# A Nanobody Against Probable N-Acetyltransferase 14

A glutamate among largely nonpolar neighbours is the most distinctive residue of this site on probable N-acetyltransferase 14, a bacterial protein. It offers a hydrogen bond to a side chain that reaches in beside it.

Target sequence: MDLLLLADPSEKLIAQYLRRGDCYVAKTEDGDFVGVYVLLPTRPDTAELVNVAVDERHQGNGIGKALVLHAIDTARREGYRTIEAGTGNSSVGQLALYQKCGFRIVGVDLDFFARHYDEPIFENGIRCRDMIRMSQDL

Starting nanobody: EVQLQESGGGLVQAGGSLRLSCAASGSIFPISLFGWYRQAPGKQREVVAVITGRGSANYVDSVKGRFTISRDNAKNTVYLQMNSLKPEDTAVYYCNVQRPYKSDNGEWGKGTLVTVSS

The two are predicted to dock like this:
Amino acid sequence: MDLLLLADPSEKLIAQYLRRGDCYVAKTEDGDFVGVYVLLPTRPDTAELVNVAVDERHQGNGIGKALVLHAIDTARREGYRTIEAGTGNSSVGQLALYQKCGFRIVGVDLDFFARHYDEPIFENGIRCRDMIRMSQDL
Amino acid sequence: EVQLQESGGGLVQAGGSLRLSCAASGSIFPISLFGWYRQAPGKQREVVAVITGRGSANYVDSVKGRFTISRDNAKNTVYLQMNSLKPEDTAVYYCNVQRPYKSDNGEWGKGTLVTVSS
Repeated sequence: MDLLLLADPSEKLIAQYLRRGDCYVAKTEDGDFVGVYVLLPTRPDTAELVNVAVDERHQGNGIGKALVLHAIDTARREGYRTIEAGTGNSSVGQLALYQKCGFRIVGVDLDFFARHYDEPIFENGIRCRDMIRMSQDL
Repeated sequence: EVQLQESGGGLVQAGGSLRLSCAASGSIFPISLFGWYRQAPGKQREVVAVITGRGSANYVDSVKGRFTISRDNAKNTVYLQMNSLKPEDTAVYYCNVQRPYKSDNGEWGKGTLVTVSS
């Protein structure tokens, strides 16, 4: 039996991050997308992570966490004091991911999704109604 | 429920151009992330281009310089201008919208076929 050093899949796959405005894209060495995030300034010292998307071919490989960690580092390097994020009450995986990345729950915007959508949205068998507001000091 | 309707696909000779449109109906946040994806026969669906609510666009390297994604927020419509088309661009093209503050796959259109002949 021998020891195999398990490489972080995101380290093998993401060769670079490229920025265009508020959009940040993680790309492979061949220039294909593996994921994207959107980071918006909401106040002079606060940035908000409003979208995180992982290419479906690469889901389950830790790319989502890599994107969130990169967004946090980006906001810190750009001089923001706070990074905010939000997720639906039904998005249990995303809630867990953000907390693992150092975010804390700081509030709830009740009925946020119900106010903005004409039909019920379901995820994980749970009606998506509320936005869980999260933040992290940088 | 957001519904996405693609149009503008068709048959074109290599070197030609097509413009795809994706009209979204229903309630959409202005800061939603739109994208164009494509699926060639026998392959997995892949991203082609994305555009943020503020108009920031990113492209995969294989289409950079040839394709342009744009959006009209007043019409909730996203476009993909495809120039210098190659046979390798043959695929079903899908529009996607991702809601802010969600990590699901968002909403997908039904696709429009683009065939590029030699």

Numbering is sequential along each chain and follows no antibody scheme. All structures are computed, and each change in binding reflects a model's rating of the interface, not a measurement.

The target's glutamate, Glu48, hydrogen-bonds to Tyr101 in the binder's CDR3. CDR1 meets the target's aromatic Phe112, His116 and Tyr117, while CDR2 lies around target Asp22. Each mutant is made from the current lead, the best design so far, and compared with it.

## P100G

P100G is predicted to weaken binding greatly. Binder Pro100 only grazes target Val50, Asn51 and Phe113, yet with glycine the pose shifts and a framework salt bridge to target Arg57 disappears. Proline's rigid ring probably holds CDR3 in shape.

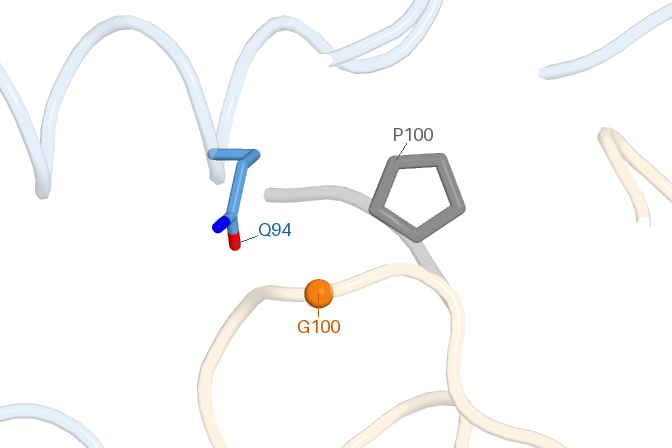
P100G near target Gln94, with the old binder laid onto the new pose, the old side chain in gray, the new in orange and target residues in blue. The close-ups each come from a single predicted structure, whose polar contacts are dashed; the text goes by what most predictions agree on, which may be fewer bonds.

## F29Y+S56V+Y101Q

F29Y+S56V+Y101Q scores far below the current lead. The model cannot place this mutant reliably, so its contacts are unknown. Losing the binder's Tyr101 ring, which lay against target Val50, Phe112 and Met131, is a plausible cause, but the three mutations cannot be separated.

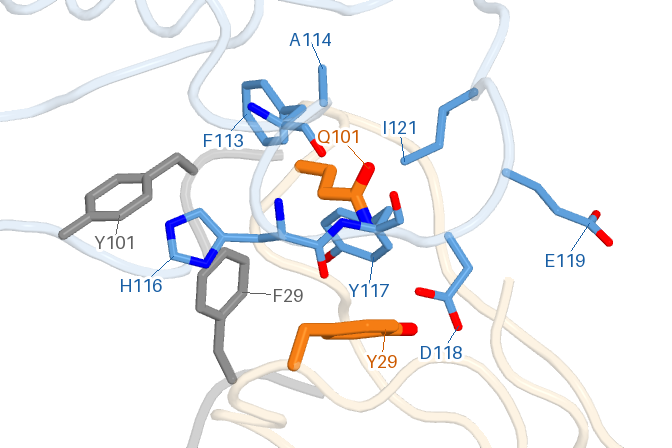
Y101Q and F29Y laid onto the earlier design's pose, near target Phe113, His116 and Tyr117.

## F29W+S56I+N58T

The mutant F29W+S56I+N58T is a poorer predicted binder. Binder Trp29 keeps target Phe112 and His116 but loses Tyr117. In CDR2, Ile56 trades serine's hydrogen bonds to target Arg20 and Asp22 for packing against Arg20, and Thr58 retains only target Val25 from asparagine's broader footprint.

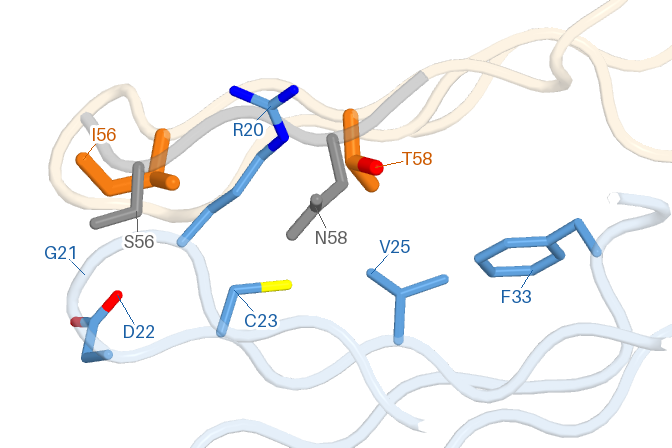
N58T and S56I with target Arg20, Asp22, Val25 and Phe33.

## V50I+S56V+A57I

V50I+S56V+A57I is inferior by the score. Binder residue 50 moves from target Phe33 to Val36, while binder residue 57 stays at the fringe. Binder Val56 rests against target Arg20 and Cys23 but lacks the hydroxyl for serine's hydrogen bonds, which may contribute to the decline.

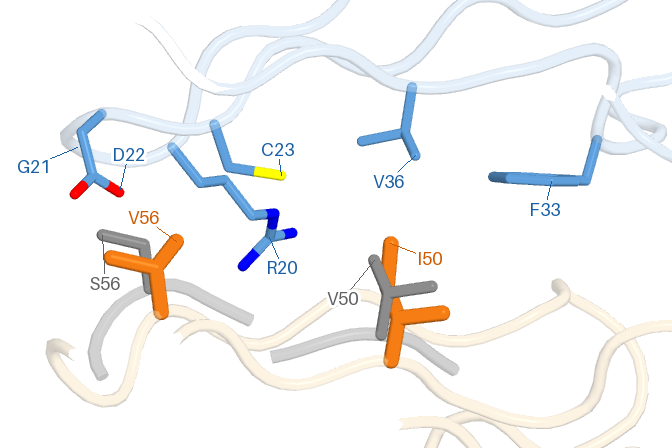
S56V and V50I with target Arg20, Cys23, Phe33 and Val36.

## T52V

With T52V, the nanobody is predicted to bind more weakly. Valine has nearly the shape of threonine and preserves this CDR2 residue's packing against target Cys23 and Val38. The hydrogen bond to target Asp22 is lost, as is binder Ser56's bond to the Asp22 backbone, suggesting that the threonine hydroxyl supports a small polar network.

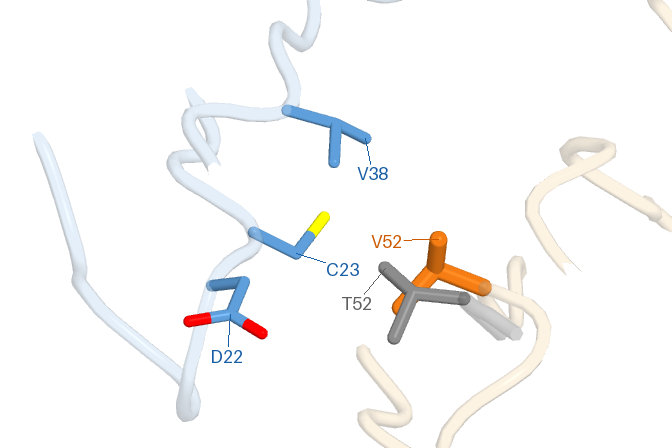
T52V with target Asp22, Cys23 and Val38.

## F29H

F29H is predicted to strengthen binding, and this mutant becomes the current lead. The CDR1 histidine still lies against target Phe112 and His116, though no longer against Tyr117. A smaller, more polar ring may suit the spot, but the contacts do not explain the gain.

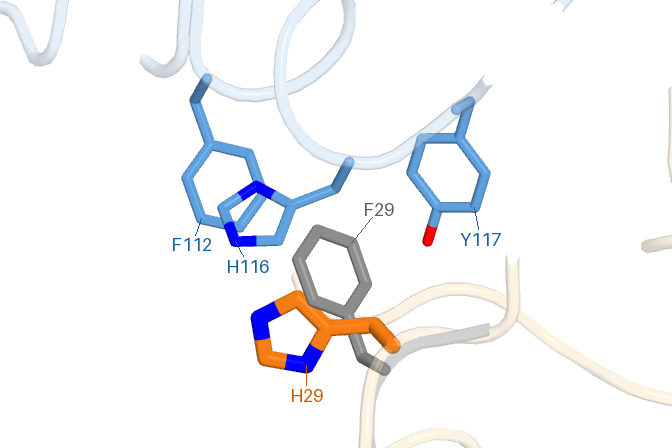
F29H with target Phe112, His116 and Tyr117.

## L33K

L33K gives a far poorer predicted binder. Leu33 of CDR1 sits against target Asn51, whereas the lysine mutant has no dependable modelled position. The cost of partly burying a charge is one possible reason.

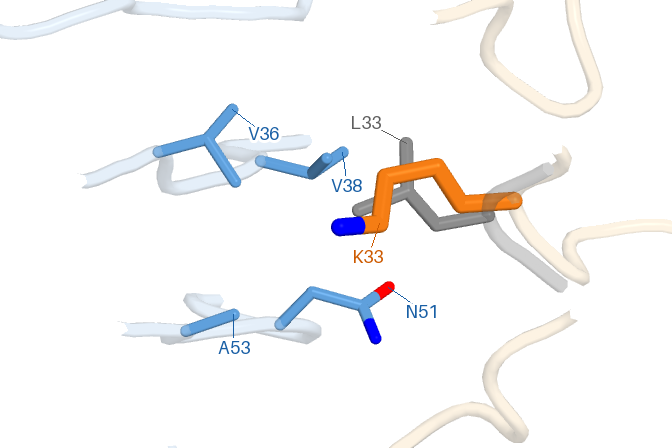
L33K with target Val36, Val38, Asn51 and Ala53.

## S56I+N58D

S56I+N58D is predicted to bind much more weakly. Binder Asp58 forms a salt bridge with target Arg20 but gives up packing against Val25 and Phe33, and binder Ile56 again forfeits serine's hydrogen bonds. A framework salt bridge to target Lys27 also goes. The new charge pair apparently cannot repay these losses.

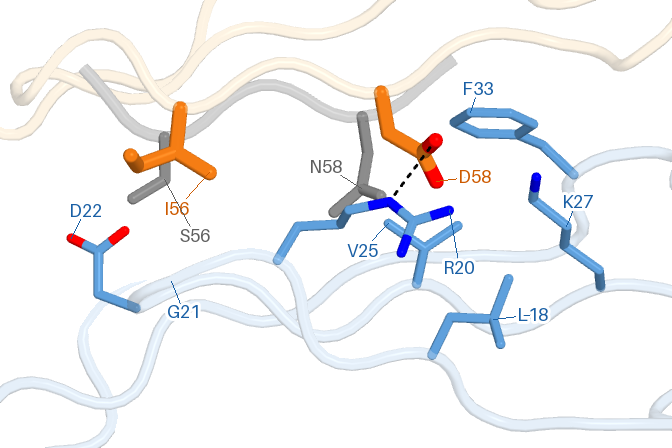
N58D and S56I with target Arg20, Asp22, Lys27 and Phe33.

## R54Y

By the score, R54Y is far inferior. In CDR2, tyrosine keeps arginine's contact with target Leu40 but not with Asp22, and binder Thr52 loses target Val38. A flexible, positive side chain probably fits beside the aspartate better than a rigid ring does.

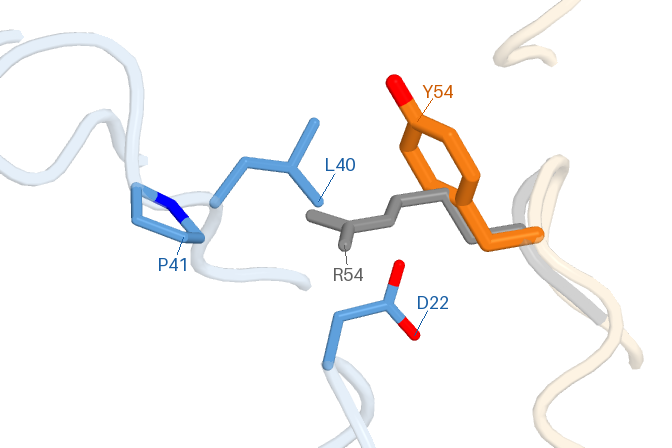
R54Y with target Asp22, Leu40 and Pro41.

## H29S+Y59V+P100L

H29S+Y59V+P100L is predicted to weaken binding sharply. No trustworthy pose emerges. The binder loses the ring that met target Phe112 and His116, the tyrosine whose backbone bonded to target Lys27, and the CDR3 proline, so no single mutation can be blamed.

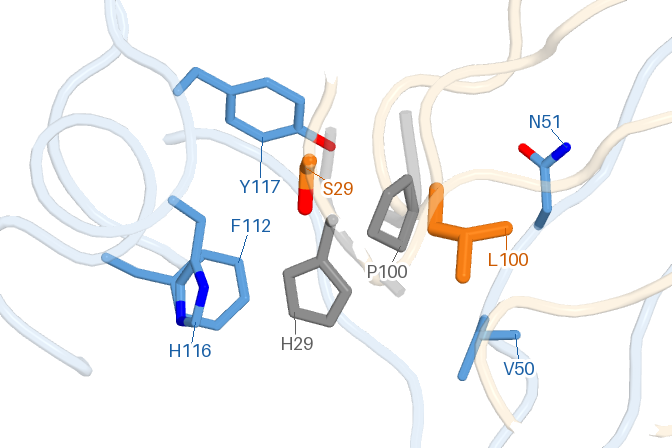
P100L and H29S with target Val50, Asn51, Phe112 and His116.

## S56T

S56T scores below the current lead. Binder Thr56 still hydrogen-bonds to target Asp22 and now leans on Arg20, but serine's bonds to the backbone of both residues vanish. The added methyl group seems to keep the hydroxyl from its best orientation.

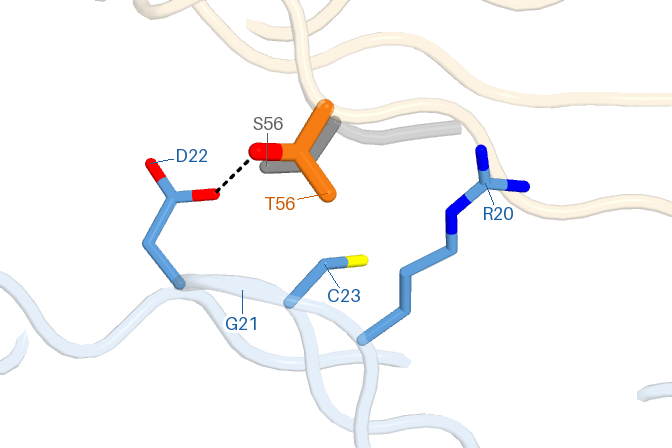
S56T with target Arg20, Gly21, Asp22 and Cys23.

## I31D+K102L

I31D+K102L is a better predicted binder, and both mutations join His29 in the current lead. In CDR1, Asp31 exchanges packing against target Leu40 and Val50 for a hydrogen bond from its backbone to target Asn51. In CDR3, Leu102 surrenders lysine's hydrogen bond to target Ser91 and salt bridge to Glu123, and nestles against Phe113, Ile121 and Glu123. The flanking binder residues gain backbone hydrogen bonds. Nonpolar packing may outweigh the charge pair here, although either mutation could account for the gain.

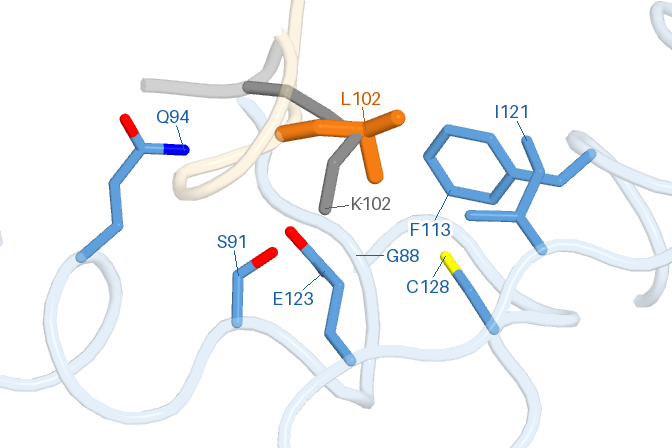
K102L with target Ser91, Phe113, Ile121 and Glu123.

## L102V

A large loss of binding is predicted for L102V. Binder Val102 keeps target Phe113 and Glu123 but loses Ile121, and a framework salt bridge to target Glu56 breaks. Both side chains are nonpolar, so leucine's reach and shape appear to matter.

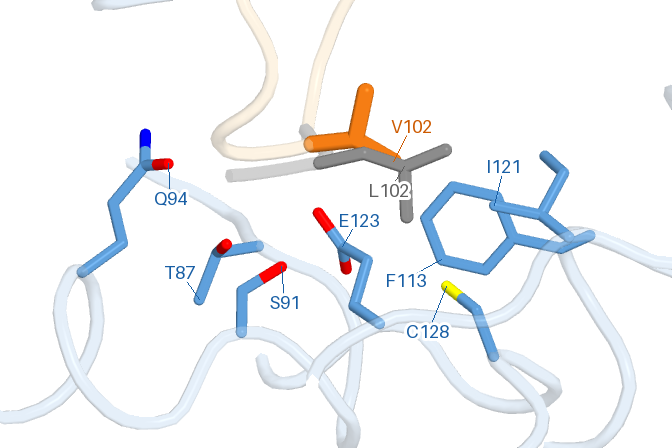
L102V with target Phe113, Ile121 and Glu123.

## Q98N+R99L

Q98N+R99L is inferior to the current lead by the score. In CDR3, residue 98 still only brushes target Asn51 and Ala53, and residue 99 still rests on target Tyr117. These unchanged contacts leave the decline unexplained.

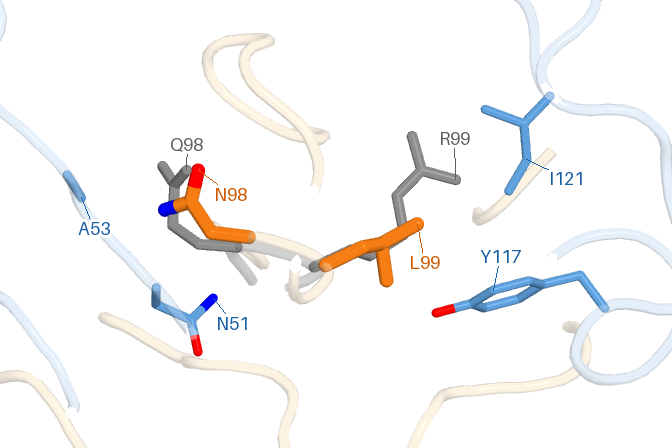
R99L and Q98N with target Asn51, Ala53, Tyr117 and Ile121.

## S27R+I28L+N58H

The mutant S27R+I28L+N58H is predicted to bind more tightly, and all three mutations are carried forward. Binder Ser27 already hydrogen-bonds to target Asp118; arginine makes a salt bridge there and reaches the backbone of target Arg115 and Tyr117. Binder Leu28 makes only glancing contact, where isoleucine had no steady partner. Binder His58 keeps target Val25 and exchanges Arg20 and Phe33 for Lys27. A long cation suits the acidic target loop, but its share of the gain is not isolated.

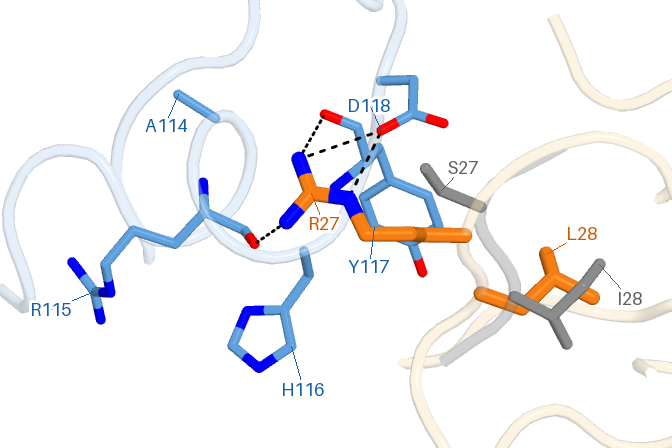
S27R and I28L with target Arg115, His116, Tyr117 and Asp118.

## H58N+L102W

H58N+L102W is predicted to weaken binding. Binder Asn58 recovers its original contacts, including target Arg20 and Phe33, while binder Trp102 holds only target Ile121, losing Phe113 and Glu123. Tryptophan may be too bulky, though the reversion could also contribute.

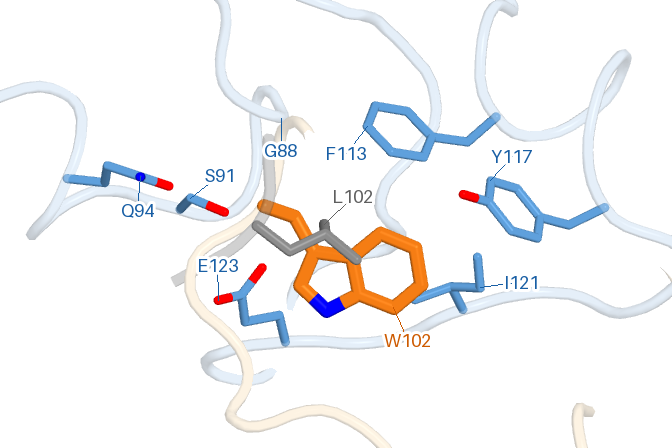
L102W with target Phe113, Ile121 and Glu123.

## R99T+S103A

R99T+S103A scores below the current lead. Binder Thr99 stays on target Tyr117. Binder Ala103 keeps its backbone bond to target Glu123 and touches Gln94 but loses the bond to Ser91, while binder Asp104 loses its own to Glu123. CDR3 may sit less well as a result of either mutation.

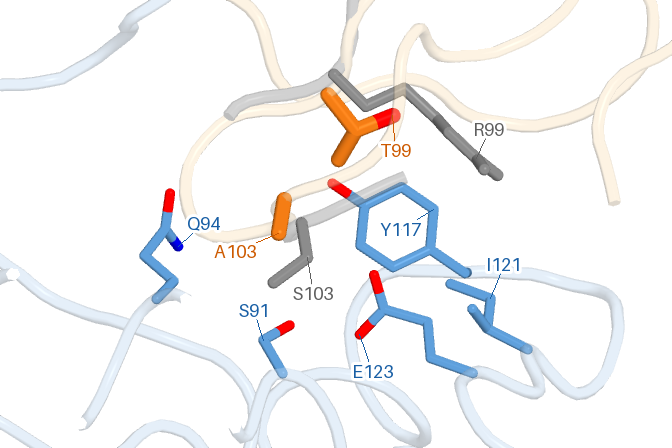
S103A and R99T with target Ser91, Gln94, Tyr117 and Glu123.

## S27R+I28L+F29H+I31D+N58H+K102L

The best design overall carries these six mutations. It scores far above the starting nanobody, and its interface is modelled with confidence.

Final sequence: EVQLQESGGGLVQAGGSLRLSCAASGRLHPDSLFGWYRQAPGKQREVVAVITGRGSAHYVDSVKGRFTISRDNAKNTVYLQMNSLKPEDTAVYYCNVQRPYLSDNGEWGKGTLVTVSS

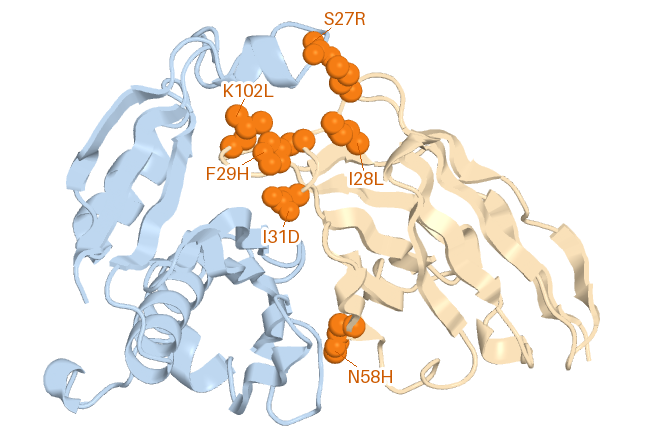
The final complex, with the target in pale blue, the binder in pale orange and the side chains that differ from the start as orange spheres.

## What the target wants from a binder

In CDR3, the predictions favor proline at 100, probably for loop shape, and leucine at 102, spanning target Phe113 and Ile121. Between them, binder Tyr101 combines ring packing with a hydrogen bond to target Glu48, although it is never mutated alone.

In CDR2, they favor the small hydroxyl residues Thr52 and Ser56, together with Arg54, around target Asp22. In CDR1, they favor histidine at 29 against target Phe112 and His116, and leucine over lysine at 33. Binder Arg27, paired with target Asp118, is supported only in combination, as are Leu28, Asp31 and His58.

The predictions argue against stripping or crowding the CDR2 hydroxyls, putting tyrosine at binder position 54, loosening CDR3 with glycine at 100, or shortening its Leu102. Both mutants that replace binder Arg99, each alongside another mutation, also score lower. At this site, even a change of one small chemical group can cost predicted binding.